# Side-chain swaps in a nanobody against a bacterial endonuclease

The target is a bacterial endonuclease, possibly a single domain of it: MSRRRKAPTGHVYLIHFQTRYRHAGHYLGFATDLEQRLDQHRAGRGARLLEVVGGAGIGWKVVRVWAGDRAFERTLKRRKKAPKRLCPICRGDTAYDDVDERGLRPPGMDGCGA

The starting nanobody, numbered sequentially along its chain, is: QVQLVESGGGSVQAGGSLRLSCAASGYSLKDYIVAWFRQAPGKGDERVAVILVSDGNTNYADSVKGRFTISQDNAKNTVYLQMNSLKPEDTALYYCASIDLLGPYYAGWNWGQGTQVTVSS

Modelled complex:
């Protein structure tokens, strides 16, 4: 069903670091264009934390994506231990090597409709 | 199946108050974020309030800060929007939406049908 509501402005995404960098095991971010933002991260641009994580030879994967906006991202960031509590690897639902980032793409349907 | 149902809309004079309810059925809001949106005639959608149900963290649009309060009652699987000091510009179709924080790898929003709020001068 098509509502007259505006689609969310982008995506909130959670990245899990294969090993910790100092105290950080995750990165929670927002992007209006997720693919472009992830390309920036892979090139070592766009976020200082991911630049230094990559420079340390630490791999990382996107483990969750939500349709959302910056207010949604800020709500998640205020929650203590939110990345660990939301991460399927830290929850024991999957292993790092088993994460298939292709399954994190938005579906081609309006997921809520019949 | 999964459903969100809003209630509590109506007509009120400027300066008045209303409380909207957003009740979920077919699933628990425990690990969800719930947001209230509004759509005025001829205007785009505005997200007015957000709550992370598990711990009560909230966020508000600047246009409603200090006047609206989002809250939850987990026993009733319901989220509320208390709207005080209402102004004519608050007139809109108000609707809630929820998103699963722990579901599949990609999550989208489940949308309610909406409840009309009309504020007269």
């Amino acid at each position: 069903m098509s509502r007259r509501r505006k689609a969310p402005t982008g995506h909130v995404y959670l990245i899990h670091f294969q090993t910790r960098y100092r105290h950080a095991g995750h990165y929670l971010g927002f992007a209006t264009d997720l693919e472009q933002r992830l390309d920036q991260h892979r090139a070592g641009r766009g976020a200082r934390l991911l630049e230094v994580v990559g420079g340390a030879g630490i791999g990382w994967k996107v483990v969750r994506v939500w349709a959302g906006d910056r207010a949604f991202e800020r709500t998640l960031k205020r929650r203590k231990k939110a990345p660990k509590r939301l991460c399927p690897i830290c929850r024991g639902d999957t292993a790092y090597d088993d994460v298939d980032e292709r399954g994190l793409r938005p579906p081609g349907m309006d997921g809520c409709g019949a | 199946q999964v459903q969100l149902v809003e209630s509590g809309g109506g007509s009120v004079q400027a300066g008045g108050s209303l409380r909207l309810s957003c009740a979920a059925s077919g699933y628990s809001l425990k690990d969800y974020i719930v947001a209230w949106f509004r759509q005025a005639p001829g205007k785009g959608d505005e997200r007015v309030a957000v709550i992370l149900v598990s711990d009560g963290n909230t966020n508000y649009a600047d246009s409603v800060k200090g006047r609206f309060t989002i809250s939850q009652d987990n026993a009733k699987n319901t989220v509320y929007l208390q709207m005080n000091s209402l102004k004519p510009e608050d007139t809109a179709l108000y609707y809630c939406a929820s998103i699963d924080l722990l579901g599949p790898y990609y999550a989208g929003w489940n949308w309610g049908q909406g409840t009309q709020v009309t504020v007269s001068s």

All structures and binding outcomes here are computed predictions, not assay measurements.

## CDR2 and target Arg79

The first candidate has glutamate in place of binder Leu52, a CDR2 residue resting against target Arg79. Binding is examined, and the predicted result is a gain over the starting design. Glu52 keeps the contact and adds a salt bridge, probably suiting the positive charge better than leucine does. This candidate becomes the incumbent.

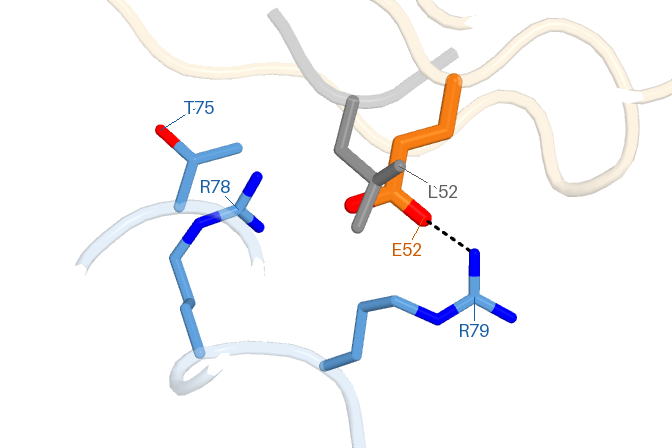
Glutamate in place of Leu52 near target Thr75, Arg78 and Arg79, with the old side chain gray, the new orange and target residues blue. Here and below, any dashes link polar atoms that lie close in one sampled model; only those that persist from model to model count as bonds in the text.

## CDR3 along the target's Val63–Ala67 strand

Glycine goes in place of binder Tyr106, whose ring lies against target His11, Val65, Pro106 and Pro107. The variant is dropped, with far weaker predicted binding. No reliable pose emerges, plausibly because glycine leaves this largely nonpolar patch uncovered.

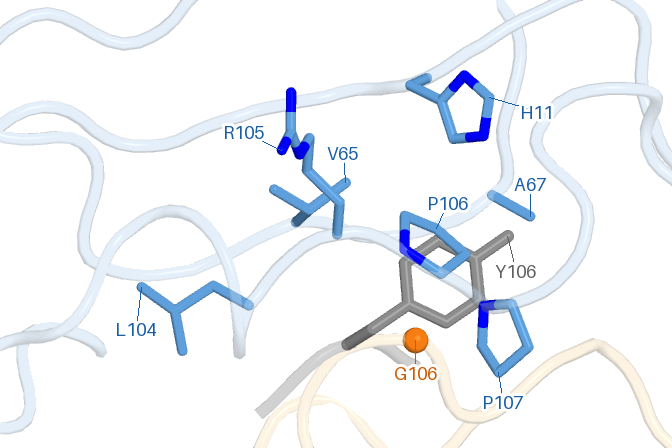
Glycine in place of Tyr106, with target His11, Val65, Pro106 and Pro107.

Aspartate is tried in place of binder Gly103, whose backbone hydrogen-bonds to target Arg64. This candidate is expected to bind far more weakly than the incumbent. Its placement is uncertain despite the nearby positive charge, so the loop may need glycine's small size or flexibility.

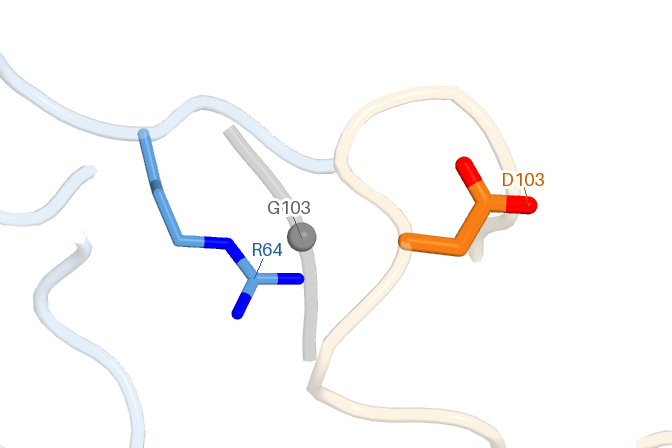
Aspartate in place of Gly103, with target Arg64.

The next candidate has alanine in place of binder Glu52, serine in place of Asp100, isoleucine in place of Tyr105 and glycine in place of Ala107. Glu52 pairs with target Arg79, while the others bond through their backbones to the strand, with Ala107 also touching target Trp66. The computed result is a large loss. The backbone bonds of these residues persist, but the salt bridge and Ala107's contact with Trp66 vanish, and either could contribute.

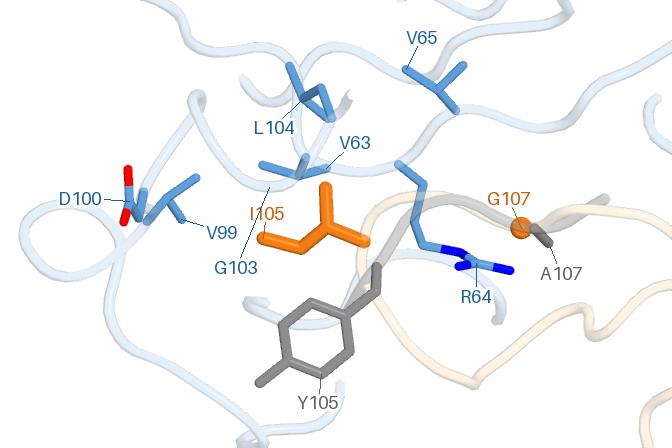
Isoleucine in place of Tyr105 and glycine in place of Ala107, with target Val63, Arg64, Val65 and Leu104.

Another combines aspartate in place of binder Glu52, threonine in place of Ser54, glutamate in place of Asp100 and tryptophan in place of Tyr106. Ser54 has no steady partner, and the others meet target Arg79, the strand and the proline patch, respectively. Predicted binding improves, and all these swaps carry forward. Asp52 keeps the salt bridge, Thr54 hydrogen-bonds to Arg79, and Glu100 retains the backbone bonds. Trp106 gives up target His11 but adds Ala67, Leu104 and Arg105. Broader coverage may help, though no swap can be credited alone.

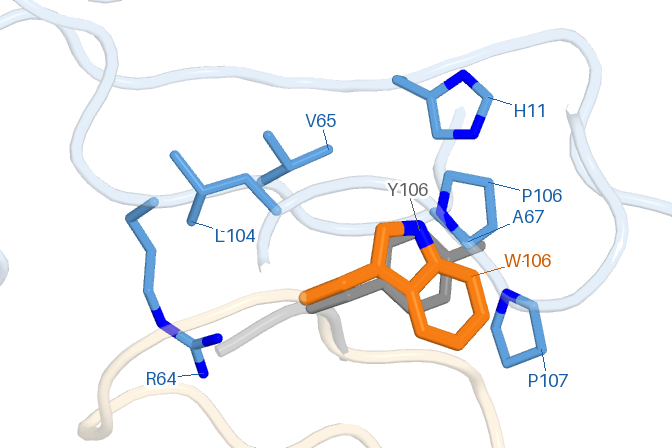
Tryptophan in place of Tyr106, with target Val65, Ala67, Leu104, Pro106 and Pro107.

Asparagine goes in place of binder Gly103, the backbone partner of target Arg64. The variant is predicted to bind far more weakly. Asn103 keeps its own bond, but binder Glu100, Leu101 and Tyr105 lose backbone bonds to the strand. Together with the aspartate result, this suggests that a side chain here distorts the loop, charged or not.

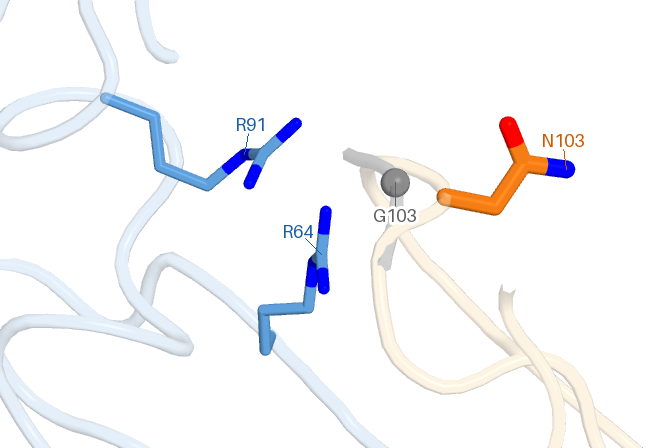
Asparagine in place of Gly103, with target Arg64 and Arg91.

## CDR3 between the target's helices and proline patch

Tyrosine in place of binder Leu102, which touches target Leu86 and Arg91, accompanies asparagine in place of Trp106 on the proline patch. The modelled result is a large loss in binding. Tyr102 keeps those partners and hydrogen-bonds to target Arg79. Asn106 bonds to the target backbone but leaves Val65 and the prolines, and the polar contacts seemingly cannot make up for that.

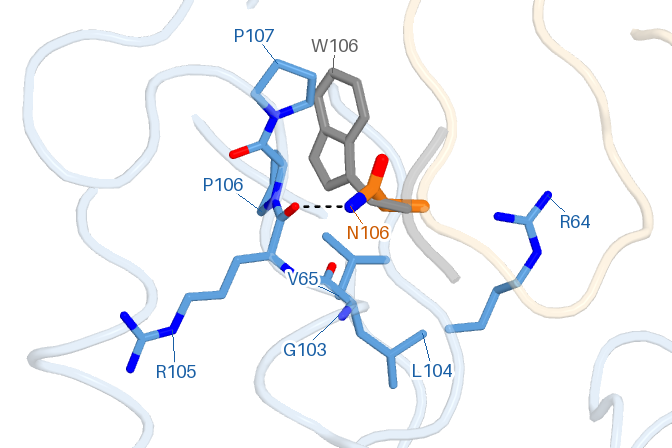
Asparagine in place of Trp106, with target Val65, Leu104, Arg105, Pro106 and Pro107.

Tyrosine goes in place of binder Leu101, nestled among target Trp66, Arg79 and Leu86, with isoleucine in place of neighboring Leu102. The pair is dropped, as predicted binding is far worse. The complex cannot be modelled with confidence; the larger ring may crowd the site.

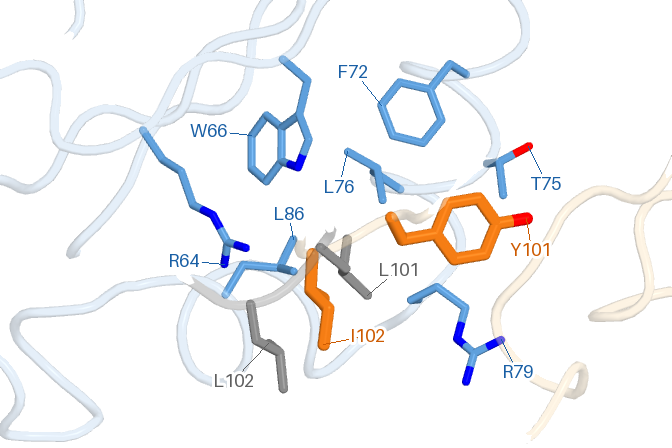
Tyrosine in place of Leu101 and isoleucine in place of Leu102, with target Trp66, Phe72, Leu76 and Leu86.

Isoleucine in place of binder Leu102 is next paired with asparagine in place of Tyr105, which bonds through its backbone to target Arg64 and Val65 and touches target Gly103. Binding is expected to be on par with the incumbent, which stays. Ile102 retains only target Arg91 and Asn105 only the Val65 bond, while binder Glu100 gains a salt bridge to Arg64. Isoleucine's acceptance here points toward Tyr101 as the previous candidate's problem.

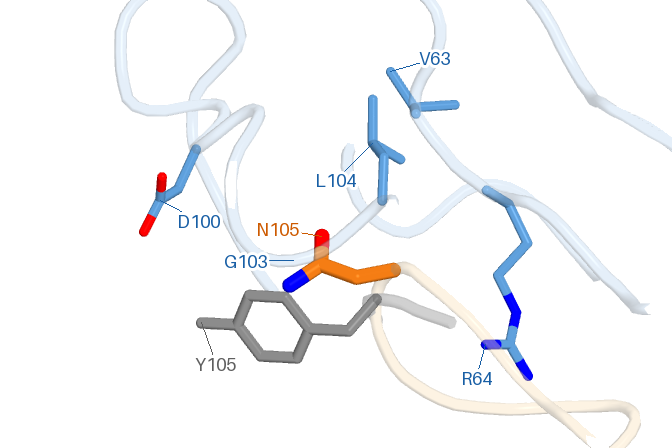
Asparagine in place of Tyr105, with target Val63, Arg64, Gly103 and Leu104.

Leucine goes in place of binder Tyr105 on the strand, and glutamate in place of Trp106 on the proline patch. The predicted result is a large loss. Leu105 keeps the backbone bond to target Val65, but Glu106 withdraws from Val65 and the prolines. As with glycine and asparagine, the missing aromatic ring at 106 is the likely cause.

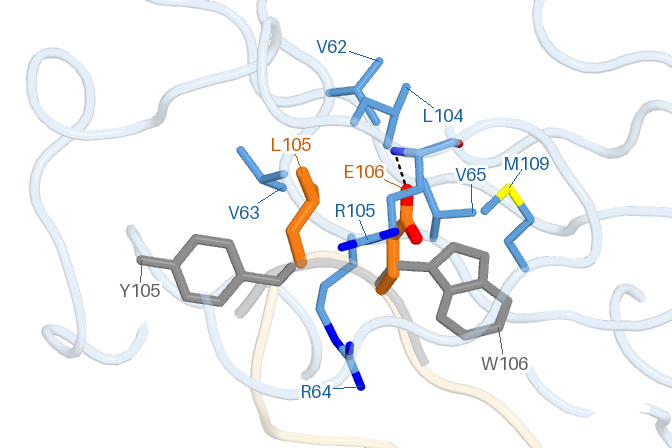
Leucine in place of Tyr105 and glutamate in place of Trp106, with target Val63, Val65, Leu104 and Arg105.

Arginine alone goes in place of binder Leu101, beside target Trp66, Arg79 and Leu86. The variant is dropped for far poorer computed binding. No dependable pose results, perhaps because a long cation fits badly in a greasy site bordered by arginines.

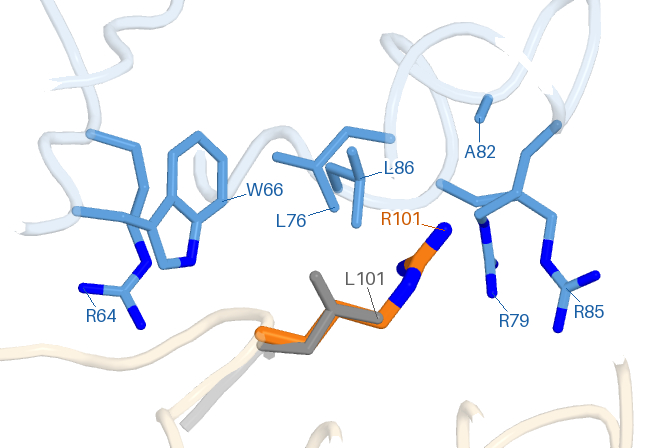
Arginine in place of Leu101, overlaid on the incumbent's pose, with target Trp66, Leu76, Arg79 and Leu86.

Methionine in place of binder Leu102, against target Leu86 and Arg91, joins phenylalanine in place of Tyr105 on the strand. This candidate is predicted to bind more weakly than the incumbent. Met102 touches Leu86 and bonds to Arg91 through its backbone, and Phe105 keeps the strand bonds. Binder Leu101 loses its hold on target Trp66, but the contacts do not clearly explain the decline.

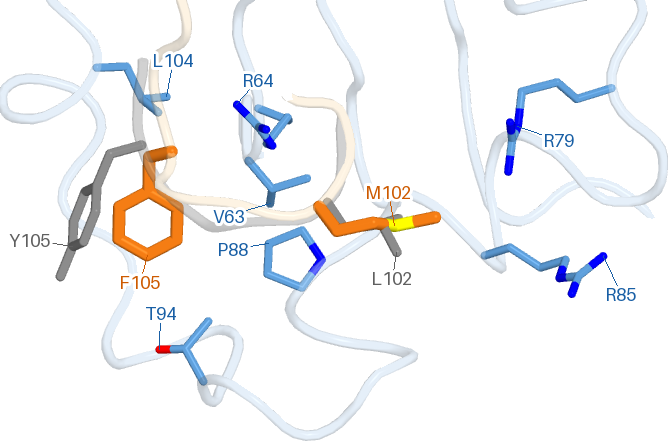
Methionine in place of Leu102 and phenylalanine in place of Tyr105, with target Val63, Arg64, Pro88 and Leu104.

## The surfaces around target Phe72 and Asp93

Leucine goes in place of binder Ile33, a CDR1 residue against target Phe72, and arginine in place of Pro104, whose backbone bonds to target Arg64. The predicted result is a gain, making this the incumbent. Leu33 only grazes the target, whereas Arg104 keeps the Arg64 bond, lies against target Pro88 and hydrogen-bonds to the backbone of Asp93. Binder Glu100 forms a salt bridge with Arg64, and Leu101 shifts from target Trp66 to Phe72. Arginine's reach may help, though its effect is not isolated.

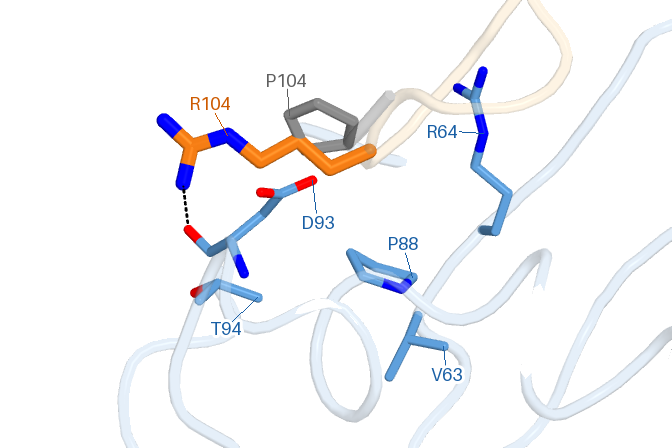
Arginine in place of Pro104, with target Arg64, Pro88 and Asp93.

Glutamate in place of binder Asp55, which skims target Arg79, accompanies aspartate in place of Arg104, beside target Pro88 and Asp93. The variant is dropped, with much weaker expected binding. Glu55 touches Arg79, but binder Thr54 loses its bond there and Glu100 its salt bridge. Asp104 retains only the Arg64 bond and may be repelled by Asp93.

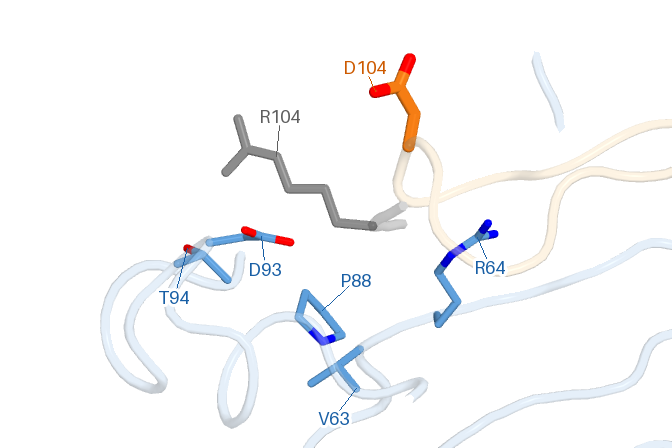
Aspartate in place of Arg104, with target Arg64, Pro88 and Asp93.

Tryptophan goes in place of binder Leu33, lightly touching target Phe72 and Thr75, and arginine in place of Leu102, against target Leu86 and Arg91. Binding is expected to be far weaker. With no trustworthy pose, crowding at 33 and repulsion from Arg91 both remain possible.

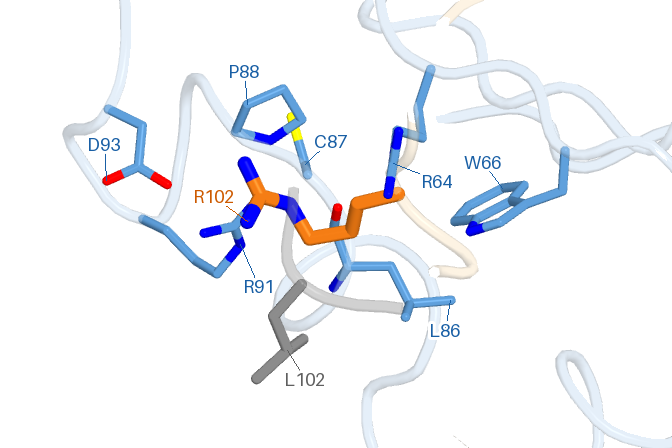
Arginine in place of Leu102, overlaid on the incumbent's pose, with target Arg64, Leu86 and Arg91.

Tyrosine in place of binder Asp52, paired with target Arg79, joins valine in place of Trp109, which covers target Ala67 and Phe72 and bonds to the Ala67 backbone. The computed result is a large loss. The binding mode is unresolved, plausibly because neither replacement can reproduce the old interactions.

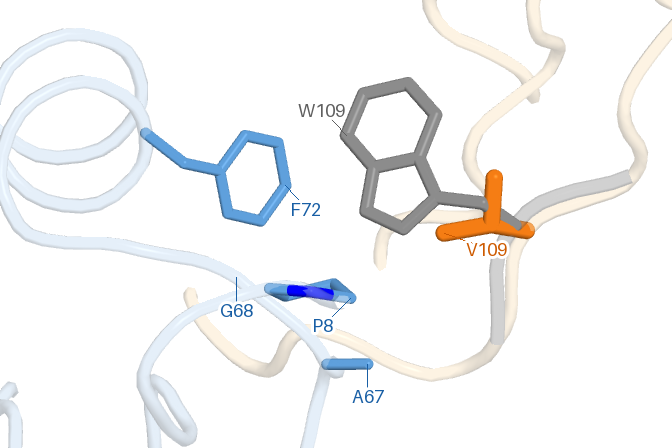
Valine in place of Trp109, overlaid on the incumbent's pose, with target Ala67, Gly68 and Phe72.

Arginine in place of binder Leu101, now against target Phe72, is combined with lysine in place of Tyr105 on the strand. The variant is dropped, with far worse predicted binding and no settled pose. Arg101 is already damaging alone, so little can be inferred about lysine.

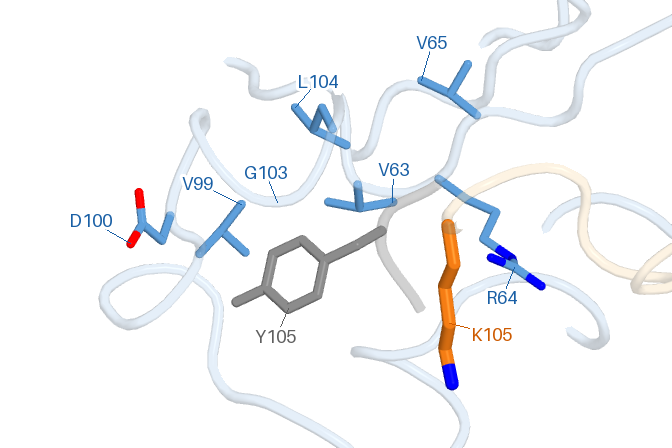
Lysine in place of Tyr105, overlaid on the incumbent's pose, with target Arg64, Val65, Asp100 and Leu104.

## The interface as a whole

The best design carries Leu33, Asp52, Thr54, Glu100, Arg104 and Trp106. Its interface is confidently modelled, and its predicted binding is far better than the starting nanobody's.

Its sequence is: QVQLVESGGGSVQAGGSLRLSCAASGYSLKDYLVAWFRQAPGKGDERVAVIDVTDGNTNYADSVKGRFTISQDNAKNTVYLQMNSLKPEDTALYYCASIELLGRYWAGWNWGQGTQVTVSS

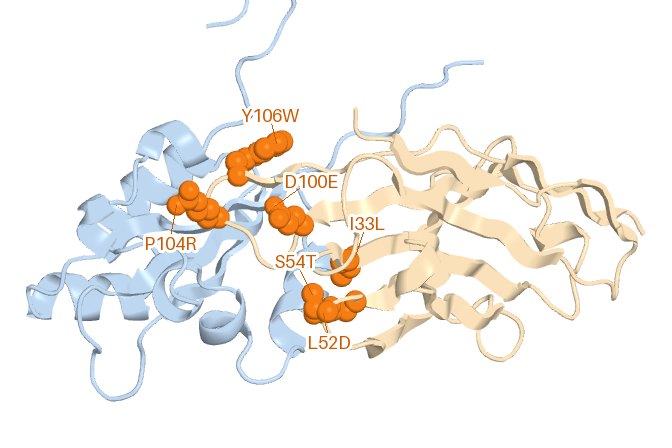
The final complex, with the target pale blue, the binder pale orange and side chains that differ from the start as orange spheres.

The predictions favor a CDR3 whose backbone follows the target's Arg64–Ala67 stretch, with glycine at binder position 103 and a large aromatic at 106 covering target Val65 and the prolines. Binder Ile99, Leu101 and Trp109 supply nonpolar contact around target Phe72, while leucine, or perhaps isoleucine, suits 102. The target's arginines appear to want acidic or polar partners: binder Asp52 and Thr54 for Arg79, and Glu100 for Arg64. Arginine at binder 104 may help by reaching toward target Asp93.

The predictions disfavor aspartate or asparagine at binder 103, small or polar nonaromatic residues at 106, and arginine at 101. Tyrosine at 101, arginine at 102, aspartate at 104, and removing the acid at 52 or the ring at 109 also look unfavorable, though each appears only alongside other swaps.